# Shaping an antibody against a phage Mu recombinase domain

The target is the HTH Mu-type domain of DDE-recombinase A from Escherichia phage Mu.

Target sequence: MELWVSPKECANLPGLPKTSAGVIYVAKKQGWQNRTRAGVKGGKAIEYNANSLPVEAKAALLLRQGEIE

Starting antibody Fv, numbered sequentially along each chain: VH: EVQLLESGGGLVQPGGSLRLSCAASGFTFSKYDMSWVRQAPGKGLEWVSSIDDKGTMIYYADSVKGRFTISRDNSKNTLYLQMNSLRAEDTAVYYCARLERDYLGYPSTEPVWGQGTTVTVSS VL: QAVLTQPASLSASPGASASLTCTLRSGIDVDDEEIYWYQQKPGSPPQYLLRYLSDSDKQQGSGVPSRFSGSKDASANAGILLISGLQSEDEADYYCMIFDVIIGVFGGGTKLTVL

Backbone model:
Amino acid sequence: MELWVSPKECANLPGLPKTSAGVIYVAKKQGWQNRTRAGVKGGKAIEYNANSLPVEAKAALLLRQGEIE
Amino acid sequence: EVQLLESGGGLVQPGGSLRLSCAASGFTFSKYDMSWVRQAPGKGLEWVSSIDDKGTMIYYADSVKGRFTISRDNSKNTLYLQMNSLRAEDTAVYYCARLERDYLGYPSTEPVWGQGTTVTVSS
Amino acid sequence: QAVLTQPASLSASPGASASLTCTLRSGIDVDDEEIYWYQQKPGSPPQYLLRYLSDSDKQQGSGVPSRFSGSKDASANAGILLISGLQSEDEADYYCMIFDVIIGVFGGGTKLTVL
């Protein structure tokens, strides 16, 4: 099962930028696997496969998922 | 001291070409994204083009796509803008800029602008 | 629709405060943007003043007086440059900018007159 996250959900994860624009920059630079979906505010929303994130950021994201459960 | 020094501006006829250069010093040029920003007489700042540190991410304003080519030579600490098919509306002061943001891992750096070089496109 | 909208002009008296706004278009949330501010005097290149993401994540440019500060008005979806204790040398054009990847997106600029 694949977890897909928005740039905003990635912002401030360890080693990642603090803004959505910064995350999008890093994602392009590092070649993260991405997809687009219809967005809430008049456009397409980009999402990233959590497996593409740097190790520290992915670990923090998965830990947050476990806390929900 | 961080410095950016543009050159290559001048008077050129419509349809002509110019190549702008920007000599960078006082920082590790090869680690920074760089930009060209222009300003027509009496007008505001207009972003023209940006290139990342490795020259693999390159963006252009719609108004210059297909006519302008940004490039860099990291061994010479120099940024370039090749301008072809020039039009009267390209008349402006062209600034070389390091518009750095925090996600590049250089939190002590701040944006730096050159003095500008003037391009006049006129018959 | 301009990405960033600034009023074309603003006037204020010496010693007073000026509040310069930079409004982001619908679809861009000011709370998710780092706002950069530049000052430009006639015949000179732009000069960096400051950047503001939040009170805990901001930067004053080298040599920029503390009377220049940044903030945000979330209800207006706007970045704000506050200049307190206005001096005659503060008369200049002021530009806001945000990044779109590595693209610097500029507002149209505000001419501040100190009279």

Every structure and binding outcome here is a computer prediction, not a measurement.

## The CDR-L1 edge and the base of CDR-H3

Trial 1 makes light-chain E33K, which, per the model, probably impairs recognition of the target. Glutamate and lysine both only graze the target's Ala21, but the antibody shifts, bringing heavy-chain Tyr106 against the target's Gly15, Leu16 and Pro17. The charge reversal may favor a less suitable placement, and the starting sequence remains the working design.

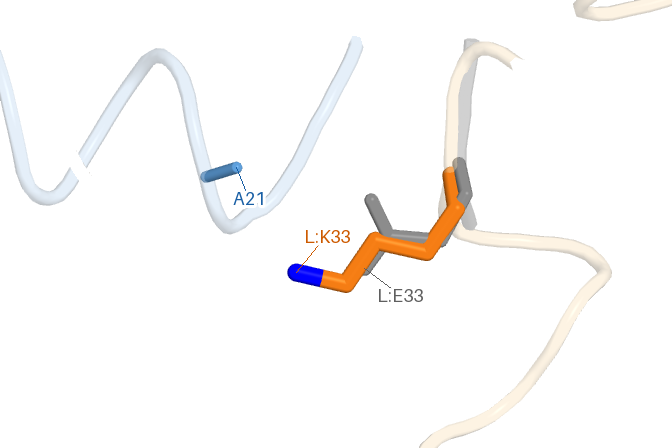
Light-chain E33K beside the target's Ala21, with the old side chain in gray, the new one in orange and the target in blue. Each close-up shows one of several predicted models, with close polar atoms joined by dashes; the text counts only contacts that most of the models share.

With heavy-chain L99I in trial 2, predicted binding comes out stronger than for the working design. Neither side chain holds a lasting contact with the target, but heavy-chain Tyr103 gains packing against the target's Val26. Isoleucine branches closer to the backbone than leucine, so it may help by adjusting how CDR-H3 sits. The substitution is kept.

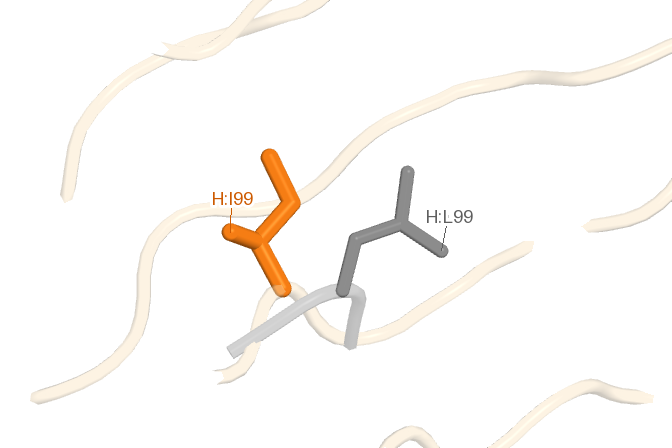
Heavy-chain L99I, with no target residue near enough to be drawn.

## Around the target's Ser20 and Ala21

Trial 3 pairs heavy-chain D52E with light-chain D32Y, and the model suggests that they sharply lower affinity. The longer heavy-chain Glu52 retains the salt bridge to the target's Lys29. Light-chain Asp32 rests against the target's Ser20, hydrogen bonding to its side chain and backbone, whereas tyrosine has only a backbone-to-backbone bond there and leans on the target's Lys8 and Ala11.

Heavy-chain Tyr103 also loses packing on the target's Pro17 and Val26. Giving up the compact polar fit at the serine is a plausible cost, though neither substitution is tested alone. Both are dropped.

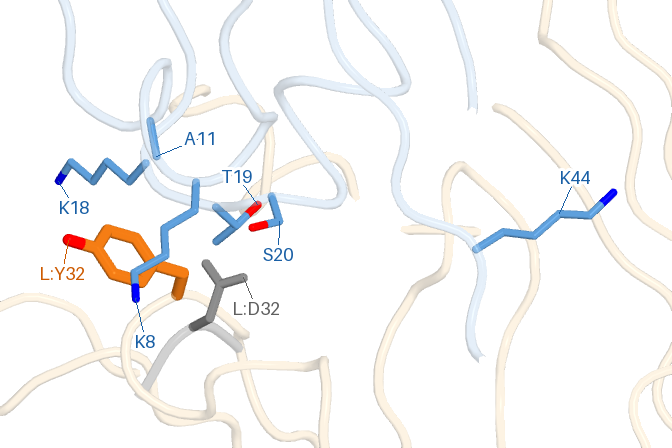
Light-chain D32Y among target residues including Lys8, Ala11 and Ser20.

For trial 4, heavy-chain Y103I with light-chain D32Q and L53E, the predicted verdict is unfavorable. Light-chain Gln32 preserves the hydrogen bonds to the target's Ser20. However, heavy-chain Ile103 misses the target's Val26, which tyrosine reaches, and light-chain Glu53 gives up leucine's packing on the target's Lys18 without forming a salt bridge. Light-chain Asp29 also loses its bridge to the target's Lys8. These losses may add up, and the working design stays as it is.

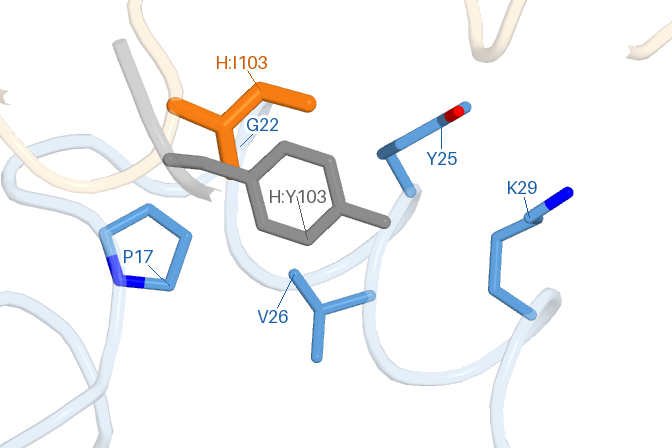
Heavy-chain Y103I with the target's Pro17, Gly22, Tyr25, Val26 and Lys29.

Trial 5 combines heavy-chain R101F with light-chain E33K and F99D, and per the model this probably enhances recognition. Direct contacts explain little. Heavy-chain Phe101 loses arginine's faint touch on the target's Ala21 and Gly22, while light-chain Lys33 and Asp99 only brush that alanine.

The benefit may be indirect: heavy-chain Asp52, Tyr103 and Leu104 gain packing on the target's Lys29, Ala21 and Pro17 respectively, although some other packing is lost. All three substitutions are kept. Since light-chain E33K fares worse alone, either its effect depends on context or its companions outweigh it.

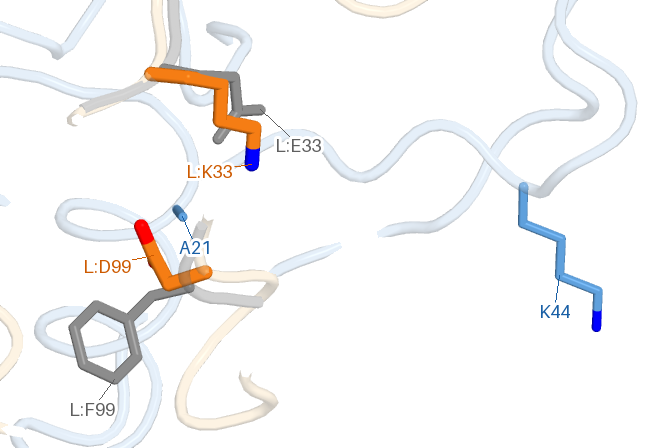
Light-chain E33K and F99D with the target's Ala21 and Lys44.

With light-chain D32Q and I102V in trial 6, computed binding comes out far weaker. In the working design, light-chain Asp32 bonds to the target's Ser20 and light-chain Ile102 lies against the target's Tyr25. The model cannot place the variant reliably, so its contacts are unknown. Glutamine keeps the serine bonds in trial 4, so their loss cannot be assumed here, and the shorter valine is also a suspect. Neither is kept.

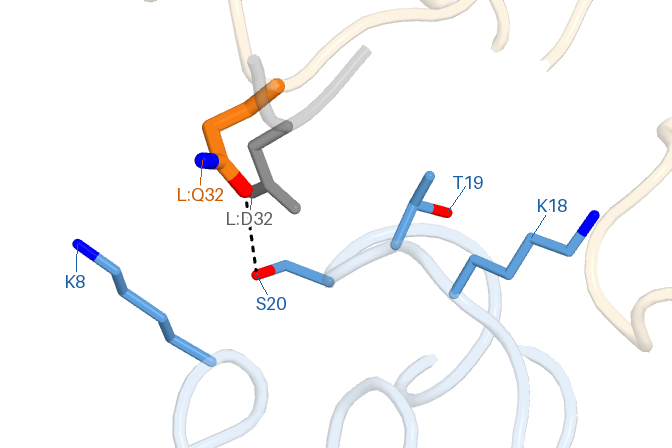
Light-chain D32Q with the target's Lys8, Lys18, Thr19 and Ser20.

## The cluster around the target's Tyr25

Trial 7 makes heavy-chain D33F and Y103L, which, per the model, probably lower affinity by a wide margin. Heavy-chain Asp33 normally hydrogen bonds to the target's Tyr25, while heavy-chain Tyr103 spreads over the target's Pro17, Ala21, Gly22 and Tyr25. No trustworthy structure emerges for the variant, but phenylalanine's side chain cannot make that bond, and leucine offers less surface than tyrosine. The pair is discarded.

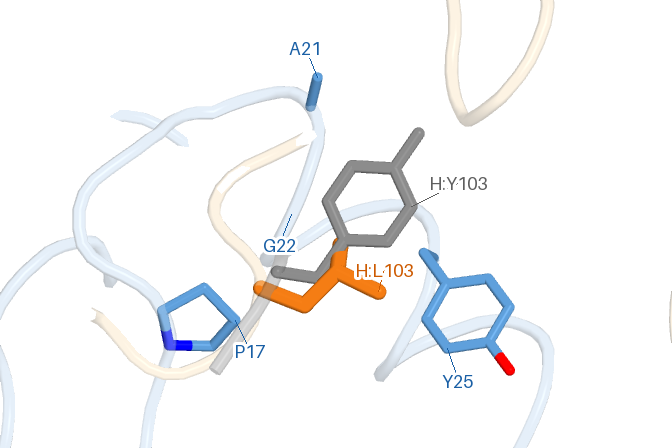
Heavy-chain Y103L with the target's Pro17, Ala21, Gly22 and Tyr25.

For trial 8, heavy-chain D33Y and M57F with light-chain V101L, the modelled verdict is strongly unfavorable. All three original residues engage the target's Tyr25. Afterward, heavy-chain Tyr33 hardly reaches it, heavy-chain Phe57 lies on the target's Lys28 and Lys29, and light-chain Leu101 retains only the target's Ile24. Although heavy-chain Asp52 picks up contact with the target's tyrosine, the bulkier side chains seem to spoil the fit around it. None is carried forward.

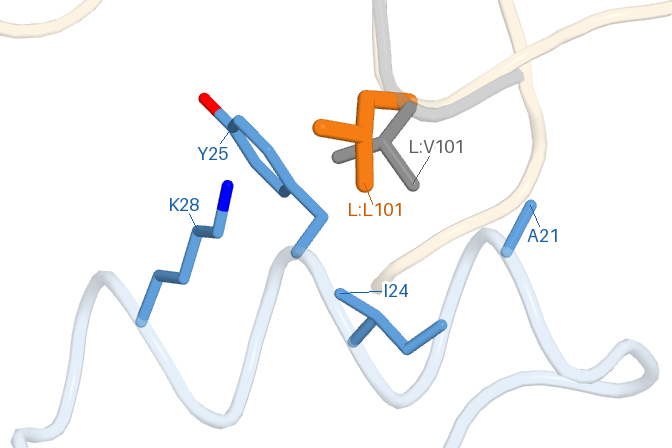
Light-chain V101L with the target's Ala21, Ile24, Tyr25 and Lys28.

Trial 9 pairs heavy-chain D33K and Y103L, and the model indicates that recognition is probably severely impaired. Heavy-chain Lys33 has no stable contact to replace aspartate's bond to the target's Tyr25, heavy-chain Leu103 merely skims the target's Pro17 and Lys18, and the antibody shifts. Both are dropped. Every variant lacking heavy-chain Asp33 fares far worse, which suggests that its hydrogen bond matters, though it is never replaced alone.

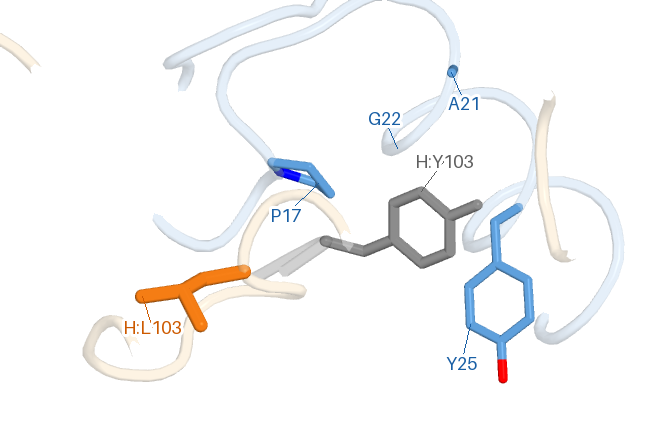
Heavy-chain Y103L in this variant, beside the target's Pro17, Ala21, Gly22 and Tyr25.

## Along the target's Gly15 to Thr19 loop

With heavy-chain M57L and light-chain D57W and D99Q in trial 10, predicted binding comes out weaker. Heavy-chain Leu57 keeps methionine's partners and adds the target's Lys29, and light-chain Gln99 settles against the target's Ala21. Light-chain Trp57 still touches the target's Lys18 but cannot reproduce aspartate's salt bridge. That loss, with reduced packing by heavy-chain Asp33, Asp52 and Tyr103, may outweigh the gains. The working design is unchanged.

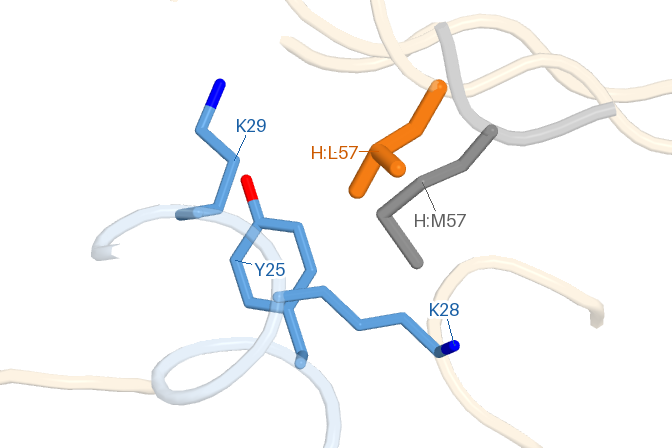
Heavy-chain M57L with the target's Tyr25, Lys28 and Lys29.

Trial 11 makes heavy-chain G55S and G105P, which, per the model, probably leave affinity about the same. Heavy-chain position 55 has no lasting target contact either way. Heavy-chain Pro105 trades glycine's glancing contact with the target's Lys18 for packing on the target's Gly15. New salt bridges reach the target's Lys18 and Lys44, but heavy-chain Asp52, Tyr103 and Leu104 lose some packing, so the effects may cancel. The pair is not adopted.

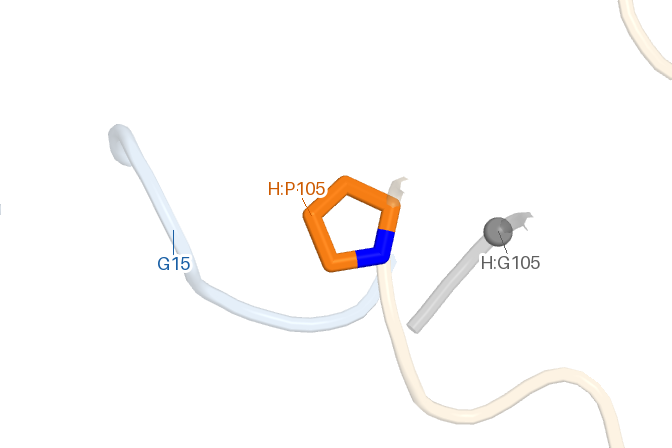
Heavy-chain G105P beside the target's Gly15.

For trial 12, light-chain L53W and D57Q, the computed verdict is heavily unfavorable. In the working design, light-chain Leu53 rests on the target's Lys18 and Thr19, and light-chain Asp57 pairs with that lysine's charge. The variant's placement is too uncertain to read contacts from, but adding bulk while removing the acid plausibly disrupts this arrangement. Both are set aside.

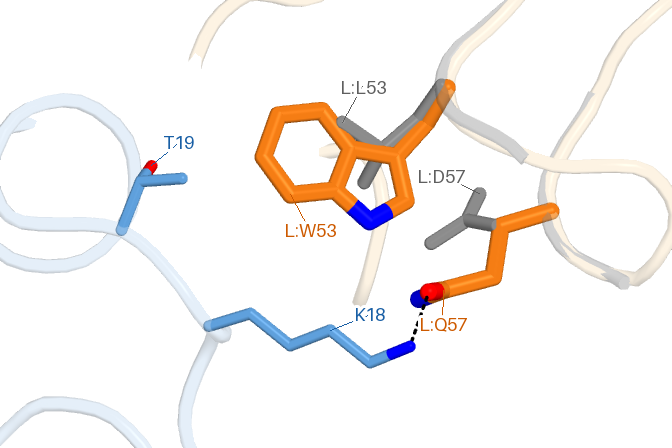
Light-chain L53W and D57Q by the target's Lys18 and Thr19, with the old binder overlaid on the new pose.

Trial 13 combines heavy-chain G105P with light-chain E34Y, and per the model this probably enhances recognition slightly. Light-chain Tyr34 sits against the target's Thr19, which glutamate only grazes. Heavy-chain Pro105 has no persistent contact this time, and heavy-chain Asp52 loses packing on the target's Lys29 while keeping its salt bridge. The aromatic ring is a plausible source of the gain, but proline could also help by stiffening CDR-H3. Both join the working design.

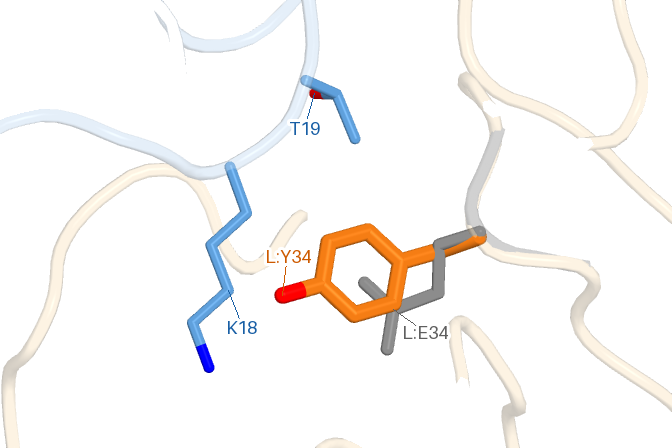
Light-chain E34Y with the target's Lys18 and Thr19.

With heavy-chain L104V in trial 14, predicted binding comes out about equal to the working design. The shorter valine gives up leucine's contacts with the target's Pro17 and Val26, and heavy-chain Tyr103 leaves the target's Ala21. Those contacts may contribute little, or renewed packing of heavy-chain Asp52 on the target's Lys29 may compensate. Leucine stays.

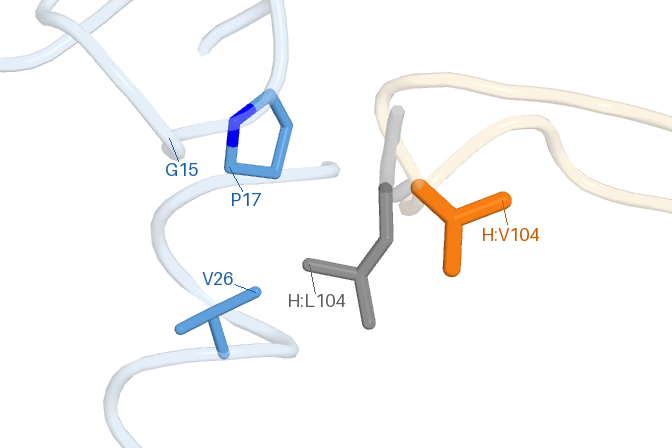
Heavy-chain L104V with the target's Gly15, Pro17 and Val26.

## The whole interface

The best design comes from trial 13 and is predicted to bind far better than the start, with a confidently modelled interface. It carries heavy-chain L99I, R101F and G105P, plus light-chain E33K, E34Y and F99D.

Final sequence: VH: EVQLLESGGGLVQPGGSLRLSCAASGFTFSKYDMSWVRQAPGKGLEWVSSIDDKGTMIYYADSVKGRFTISRDNSKNTLYLQMNSLRAEDTAVYYCARIEFDYLPYPSTEPVWGQGTTVTVSS VL: QAVLTQPASLSASPGASASLTCTLRSGIDVDDKYIYWYQQKPGSPPQYLLRYLSDSDKQQGSGVPSRFSGSKDASANAGILLISGLQSEDEADYYCMIDDVIIGVFGGGTKLTVL

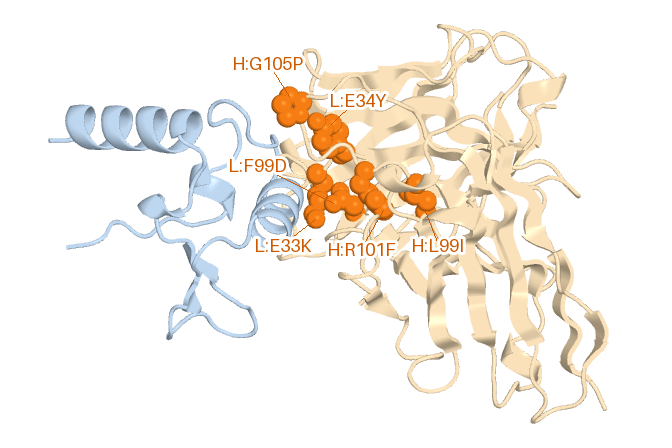
The final complex, with the target in pale blue, the binder in pale orange and side chains that differ from the start as orange spheres.

The predictions favor a close fit around the target's Tyr25: a small hydrogen-bonding acid at heavy-chain Asp33, a broad aromatic at heavy-chain Tyr103, and moderately sized hydrophobic groups at heavy-chain Met57 and light-chain Val101 and Ile102. They also favor acids facing the target's lysines, with heavy-chain Asp52 and Asp53 at Lys29, light-chain Asp57 at Lys18 and light-chain Asp29 at Lys8. Compact, polar light-chain Asp32 suits the target's Ser20, while light-chain Leu53 and Tyr34 supply packing for the target's Thr19.

The modelled losses, mostly from combined substitutions, argue against crowding the target's Tyr25 or Lys18 and against removing heavy-chain Asp33 or Tyr103, or light-chain Asp32 or Asp57. The predictions instead favor preserving these contacts and tuning the loop positions beside and behind them.